Fitting a helical minibinder to a Brassica protein

A tryptophan stood out on the target, a reverse transcriptase zinc-binding domain-containing protein from Brassica. Its broad ring lay against a cluster of phenylalanines on the starting binder, a three-helix protein of 68 residues. All structures here were computed, and every effect on binding was judged from those models rather than measured.

Target sequence: MLLNRSPTRDRLLSWGLQTDPLCLLCNRENESRNHLFFSCTYSASVWNHFSIGLGINSPSASWDDVAHSLLSQSGSRHRNYLSIVTWQATIYDLWWERNDRLHRGNHRSPDLTIKKISSTIKNRISALTPENNPLASELIQLWFSLFPA

Starting binder: SEEEEELEEFFDELLDSLPEAFEEILDFILVRGDDDGDDDEAKDSEVKELLLKRFKELNEFFKKFEKR

The two are predicted to dock like this:
Amino acid sequence: MLLNRSPTRDRLLSWGLQTDPLCLLCNRENESRNHLFFSCTYSASVWNHFSIGLGINSPSASWDDVAHSLLSQSGSRHRNYLSIVTWQATIYDLWWERNDRLHRGNHRSPDLTIKKISSTIKNRISALTPENNPLASELIQLWFSLFPA
Amino acid sequence: SEEEEELEEFFDELLDSLPEAFEEILDFILVRGDDDGDDDEAKDSEVKELLLKRFKELNEFFKKFEKR
Repeated sequence: MLLNRSPTRDRLLSWGLQTDPLCLLCNRENESRNHLFFSCTYSASVWNHFSIGLGINSPSASWDDVAHSLLSQSGSRHRNYLSIVTWQATIYDLWWERNDRLHRGNHRSPDLTIKKISSTIKNRISALTPENNPLASELIQLWFSLFPA
Repeated sequence: SEEEEELEEFFDELLDSLPEAFEEILDFILVRGDDDGDDDEAKDSEVKELLLKRFKELNEFFKKFEKR
């Protein structure tokens, strides 16, 4: 696991290691911000799970459309807050997975990534709140109503 | 090269900071914004400002990443 992070992509290419421009999550199209978030088949699988449950209505799953949809809040206050938090957690975990594949060769399925994101959101809401926080209780109840499994 | 080493260090720092940034918005929603229902519009406005800040930071990160 102790790959030297000093070696650059150019040096890895000279040694025949795969650092080509293909997306590490799907291995089908070139990596870019708009592909990784969220037109890639891997990342679309993860994001669609949450965006459908949360009711995020953007014209496409592109970076700019999703961000604009979140900035133009129009639902219940609680659902909008969960949408923002879930969007951030999804970006973080997809980026983590991409780098874990690059540096360590580990692979998680989209289902495992969905479970990890879900667990992170629930655990952080529960851990950050002092006792008797009615907003935290309402957010947790809303989360379970949207994602009952 | 030194430039590529700096980029990798930047990625590591960004990855380490994402949980903290995630908690910044959640902490504001759950802790600071819970006391005062009368000021919901101000709380929503600050959550929007935090989202704009996060969006800008991620855009700058990915711009640098794609150039390198």

That tryptophan was the target's W95. Mutations were made only in the binder, and each design was compared with the parent sequence, meaning the best one found up to that point.

According to the prediction, I25→V + D27→E + V47→E + F61→M made the binder much worse at holding the target. Binder I25 had rested on target I84, V47 on Y81 and F61 on W95, while D27 only grazed L128. The new complex could not be modelled reliably. A charge against a tyrosine face and the loss of a ring beside W95 were both plausible costs, and the starting sequence was kept.

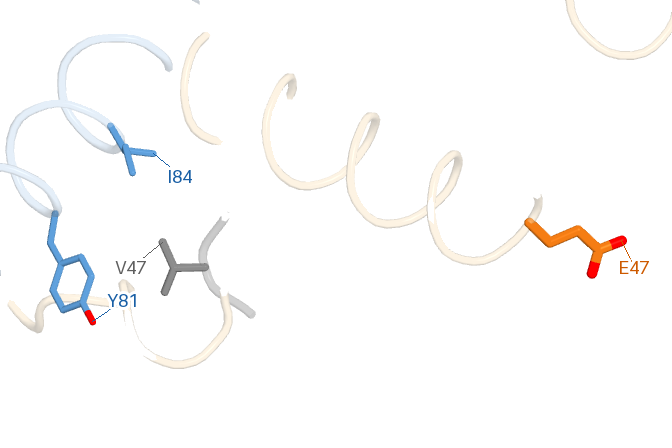
V47→E, overlaid on the earlier pose near target Y81 and I84, with the old side chain gray, the new one orange and target residues blue. Only one of the repeated predictions is pictured each time, with dashes for its possible hydrogen bonds; the text follows the consensus of the predictions, so the two can differ.

With the parent sequence as the baseline, D40→N + F55→D + R68→E sharply lowered predicted affinity, leaving no dependable pose. Binder D40 had formed a salt bridge with target R77, and R68 had only brushed R9. F55 had nestled against target W63, A67 and W87. Burying aspartate there would strip water from its charge with little compensation, making it the likeliest culprit.

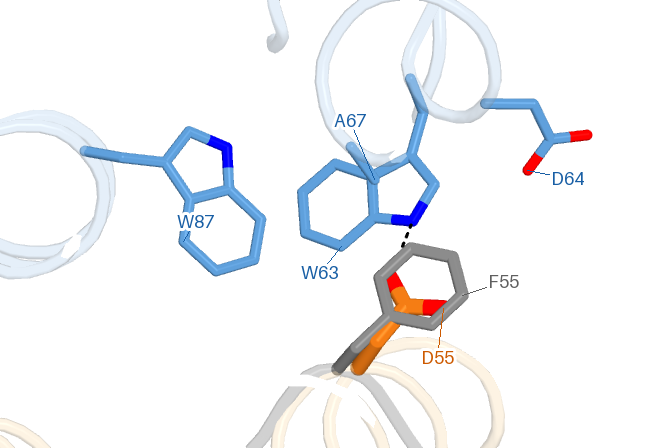
F55→D beside target W63, D64, A67 and W87.

In the F22→D + V47→L + F65→W design, the modelled interaction was strengthened. The binder shifted, and position 22 left target V85, A89, T120 and R124 to lie against Y81. Leucine at 47 kept valine's contact with target Y81 and also reached R77, N80 and I84. Tryptophan at 65 stayed on target E31 and W95, trading R98 for S32. The larger side chains may have filled the interface better, though their contributions were not separated. This became the parent sequence.

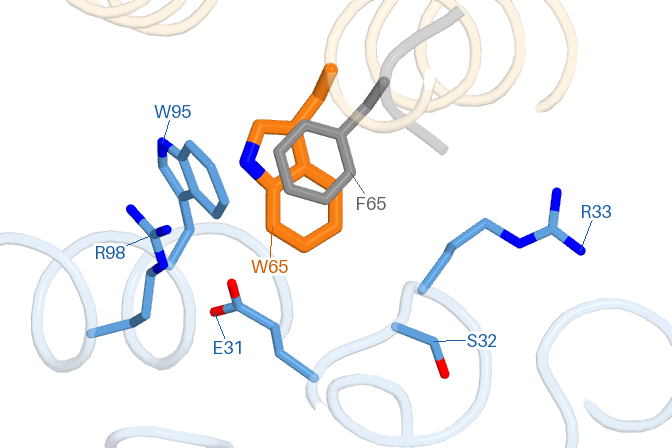
F65→W among target E31, S32, R33, W95 and R98.

The prediction for F11→E + D44→N + L58→E was a far poorer hold on the target, with no trustworthy pose. Binder F11 had lain on target Y92 and W95, D44 had paired with R77, and L58 had sat against W63 and W87. Any of these losses could have mattered, but a carboxylate between tryptophans seemed especially costly.

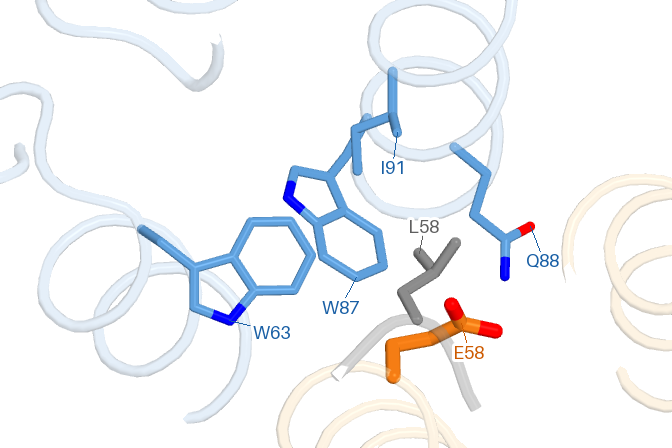
L58→E near target W63, W87, Q88 and I91.

Relative to the parent sequence, F11→R + R32→L + F62→L greatly reduced computed affinity. No reliable complex emerged. Binder R32 had scarcely met the target, whereas F62 had fitted among target R33, F37, W63 and W95, a space leucine may have underfilled. Arginine at 11 also brought positive charge toward a region already carrying target R98 and R104.

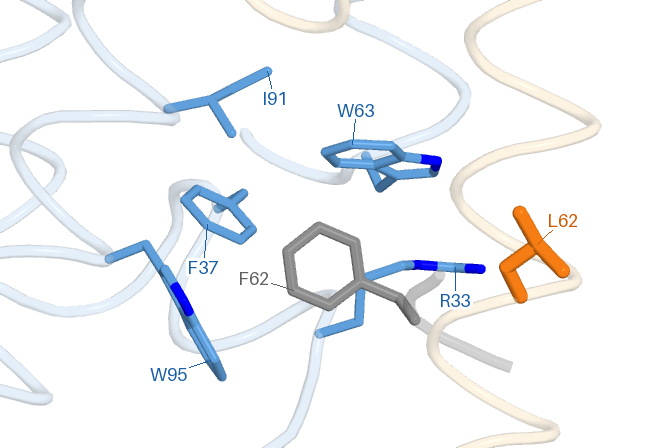
F62→L, overlaid on the earlier pose, among target R33, F37, W63, I91 and W95.

With F11→E + L14→I + D34→E + D44→N, the predicted interaction grew stronger. In a shifted pose, binder E11 formed a salt bridge with target R98, a hydrogen bond to H103 and backbone hydrogen bonds with W95 and N99. I14 gained contact with target W95, and E34 just reached R77. N44 gave up the salt bridge to target R77 for hydrogen bonds to N80 and the G75 backbone.

This became the parent sequence. Since F11→E and D44→N had also appeared alongside L58→E, suspicion for that earlier loss fell on L58→E, although the two designs differed at positions 14 and 34 too.

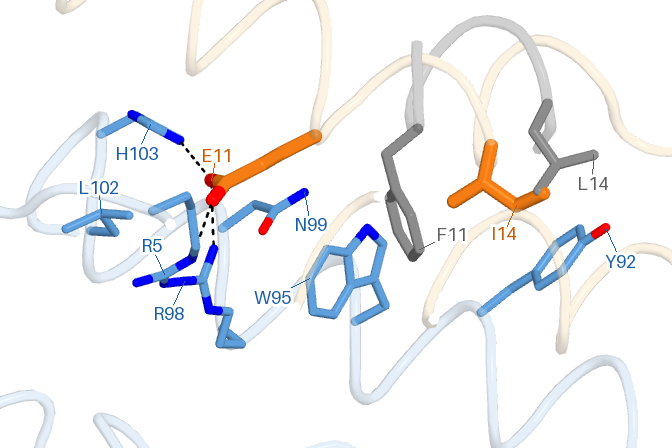
F11→E + L14→I near target Y92, W95, R98, N99 and H103, with the old binder overlaid on the new pose.

By the prediction, E11→Q + N44→E loosened the binder's hold. Neutral Q11 still bonded to target H103 but lost the salt bridge to R98 and the contacts with W95 and N99. Binder E44 found no lasting partner, and the pose moved. Charge apparently helped beside R98, while the short amide suited the site near N80, though the two effects were not separated.

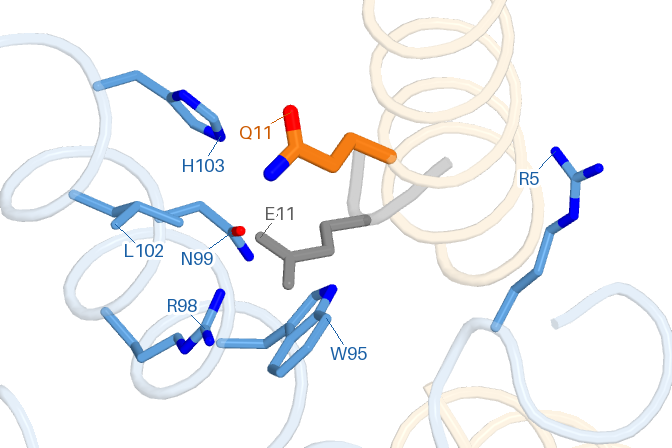
E11→Q near target W95, R98, N99 and H103.

Against the same parent sequence, L18→V + R68→A lowered predicted affinity. Valine kept leucine's contact with target Y92 and added Q88, while position 68 lost only a faint touch on R5. These local changes did not explain the result. Elsewhere, binder D12 lost its bonds to target N99 and R104, so the cost may have been indirect.

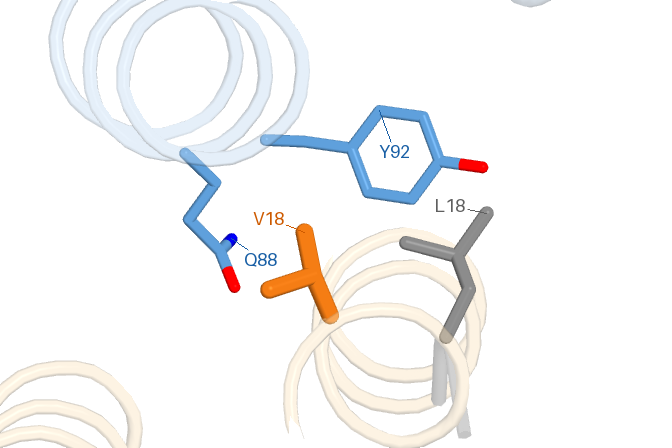
L18→V beside target Q88 and Y92.

In the L51→G + F61→L + E66→P + K67→E design, the modelled interaction was weakened. Binder L51 had filled a nonpolar patch of target L70, L71, I84 and W87, where glycine only skimmed L71. L61 no longer held target W95, P66 lost the hydrogen bond to the R33 backbone, and E67 gained only a passing contact with D20. Glycine and proline also tend to destabilize helices, which may have added to the loss.

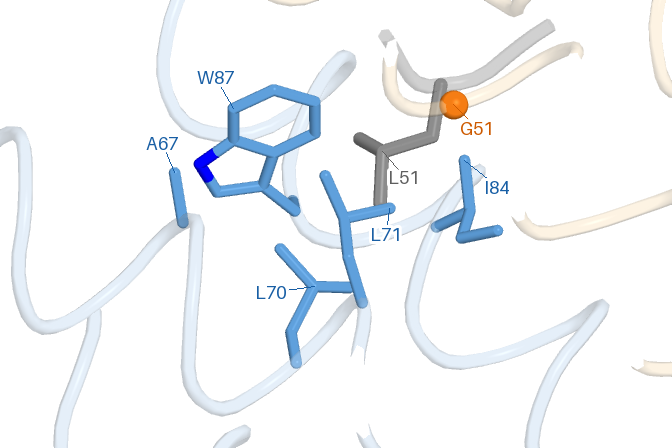
L51→G opposite target A67, L70, L71, I84 and W87.

According to the model, E8→S + L15→V + K48→M + N59→V left the binder far less able to hold the target, and its placement was uncertain. Binder E8 had paired with target R104, and L15 had touched Y92, W95 and W96. K48 had hydrogen bonded to the backbone of target L71 and Q73, and N59 to W63. Methionine and valine side chains could not replace those bonds, a plausible part of the cost.

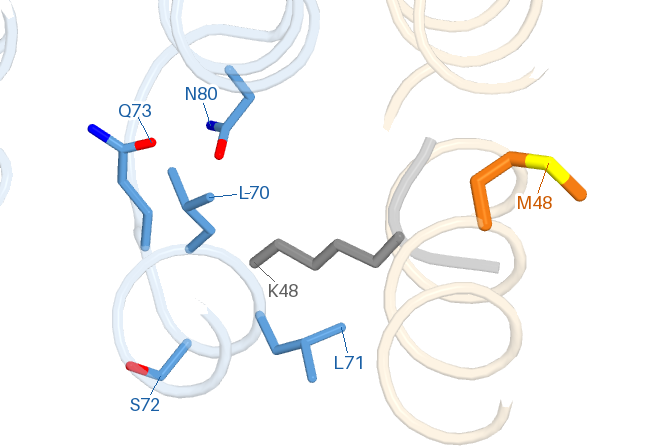
K48→M, overlaid on the earlier pose, near target L70, L71, S72, Q73 and N80.

With the parent sequence as the baseline, I25→D + D27→S raised predicted affinity. Position 25 had no persistent target contact before or after, and S27 lay against target L128 as aspartate had, so local contacts offered little explanation. The pose shifted, however. Binder E13 replaced E8 at target H103 and R104, and D16 took over the role of E11 at W95, R98 and N99. The same basic patch was thus served by different acidic residues. This became the parent sequence.

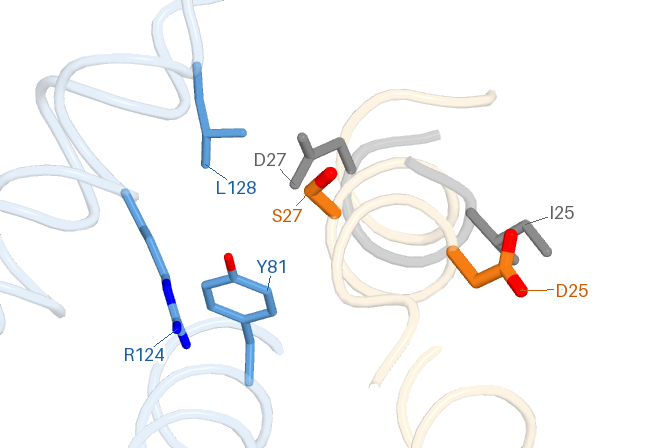
I25→D + D27→S near target Y81, R124 and L128.

The D12→N + K63→D design had a weaker predicted interaction. Position 12 merely exchanged a faint contact with target T8 for one with N99, and binder D63 even gained a salt bridge to target R33. But the first helix slipped back, with E8 returning to target R104 while E13 and D16 lost contacts. The new salt bridge apparently did not make up for that shift.

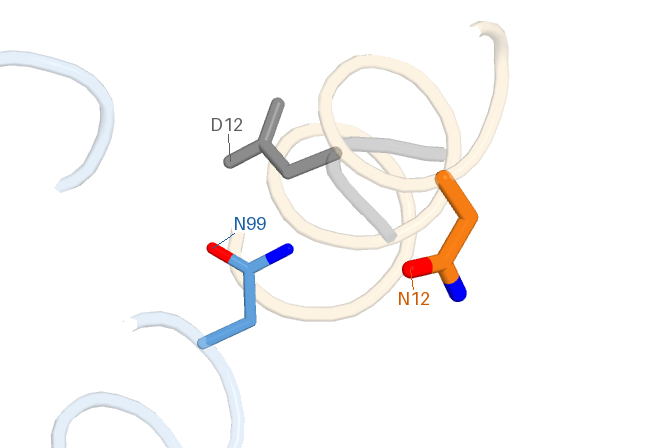
D12→N beside target N99, with the old binder overlaid on the new pose.

The model made V31→R + L51→Q + R68→L much worse at holding the target. Binder R31 lost valine's contact with target P130, and position 68 stayed uninvolved. In a shifted pose, Q51 left the nonpolar patch around target L70 and W87, only grazing R77 and I84. Together with the glycine design, this suggested that position 51 needed both bulk and nonpolar character.

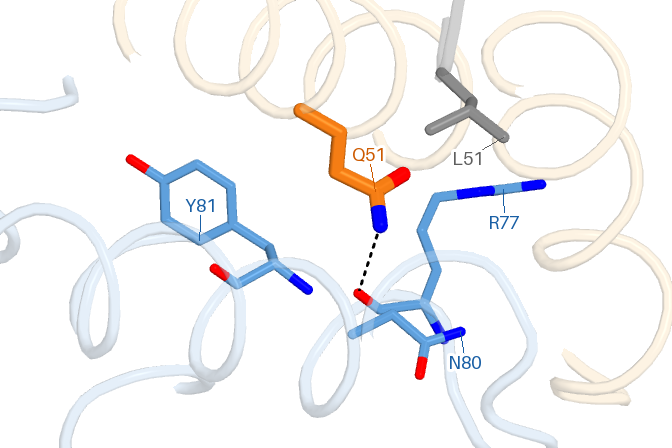
L51→Q near target R77, N80 and Y81, with the old binder overlaid on the new pose.

Compared with the parent sequence, D12→Q + E13→T + D16→V + F62→L cut predicted affinity steeply and gave no credible pose. Binder D12 had contributed little direct contact, but E13 and D16 had supplied the salt bridges to target R104 and R98. Those charges vanished together with the F62 ring in the aromatic pocket, so blame could not be divided.

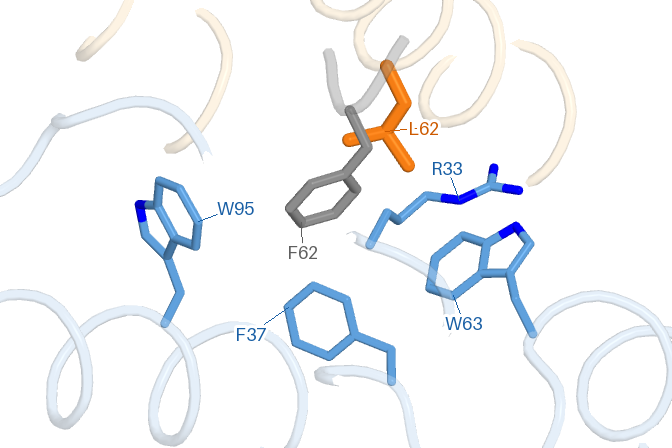
F62→L among target R33, F37, W63 and W95.

In the E8→A + S27→D + F55→L + L58→E design, the computed interaction was greatly weakened. The binder docked differently. Position 8 lost its salt bridge to target R11, and position 27 left L128. L55 moved from the target's W63 and W87 to I84, V85 and Q88, while E58 abandoned W63 and I91 to pair with R77. That new salt bridge seemed a symptom of displacement from the nonpolar site.

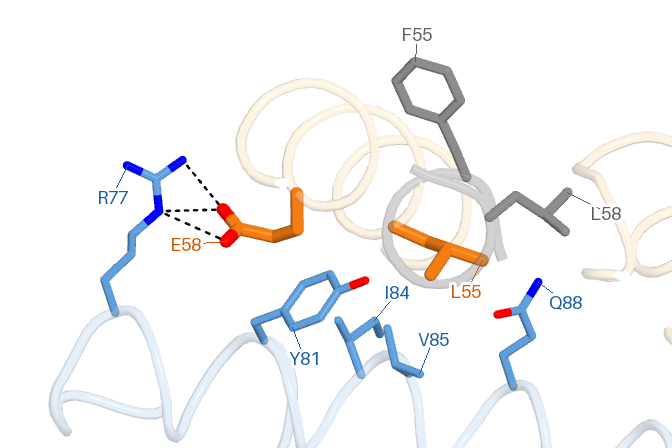
F55→L + L58→E near target R77, Y81, I84, V85 and Q88, with the old binder overlaid on the new pose.

According to the prediction, E5→V + D40→Y + L58→T severely impaired the binder's hold, and no pose could be trusted. Binder E5 had lacked a regular partner. D40 had engaged both the charge and the backbone of target R77, and tyrosine could not form that salt bridge. Threonine, smaller and more polar than leucine, probably also covered target W63 and I91 poorly.

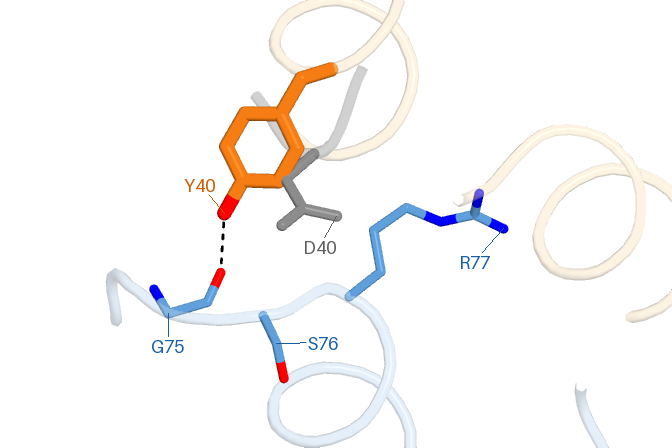
D40→Y beside target G75, S76 and R77.

Taking the parent sequence as the baseline, E23→D + S27→P lowered modelled affinity. Binder D23 kept the salt bridge to target R124 and gained a hydrogen bond to Q88, though it no longer lay against R124. P27 retained target L128 and added Y81. Yet the distant salt bridges of binder E13 and D16 disappeared, perhaps because proline disturbed the second helix and its neighbours.

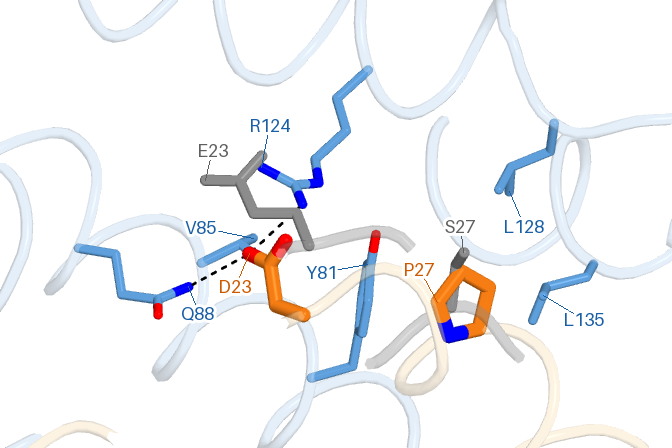
E23→D + S27→P near target Y81, Q88, R124 and L128.

In the E5→K + D16→N + E23→A design, the predicted interaction was weakened. Position 5 remained without a partner. Binder N16, despite resembling aspartate in shape, kept none of the bonds to target W95, R98, N99 and H103. A23 lost the salt bridge to target R124, and E13 left R104 as the pose shifted. Removing negative charge opposite these arginines was the likely cost.

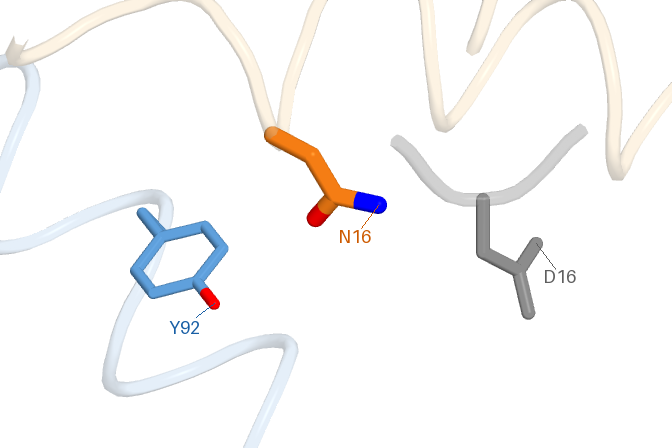
D16→N near target Y92, with the old binder overlaid on the new pose.

The best design overall carried F11→E + L14→I + F22→D + I25→D + D27→S + D34→E + D44→N + V47→L + F65→W. It was predicted to bind far better than the starting sequence, and its interface was modelled with confidence.

Final binder: SEEEEELEEFEDEILDSLPEADEEDLSFILVRGEDDGDDDEAKNSELKELLLKRFKELNEFFKKWEKR

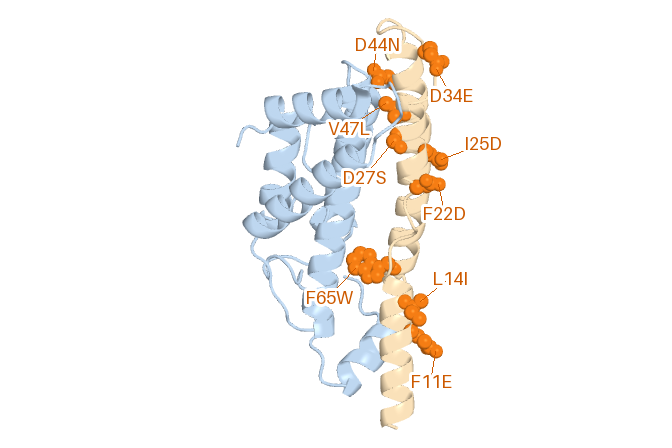
The whole final complex, with the target pale blue, the binder pale orange and side chains that differ from the start as orange spheres.

The predictions favored a continuous nonpolar face on the binder's third helix. Leucine at 47 covered target N80 and Y81, leucine at 51 filled the patch around L70 and W87, and F55 and L58 lay against W63. Aromatic rings at 61, 62 and 65 surrounded target W95. From outside that helix, binder L18 also reached target W95, while L26 and L30 covered Y81.

Around this core, the models favored acidic side chains facing the target's arginines: binder E8 at R11, E13 at R104, D16 at R98, E23 at R124 and D40 at R77. Which acids served R98 and R104 varied with the pose. Binder N44 and K48 supplied hydrogen bonds to the target backbone between L71 and G75, and N59 bonded to W63.

The predictions argued against shrinking or adding polarity to binder positions 51, 55 and 58, replacing the rings at 61 and 62, neutralizing the acids that faced arginines, and putting glycine or proline into the helices. Because mutations always came in groups, these preferences were inferences, best supported where several designs agreed.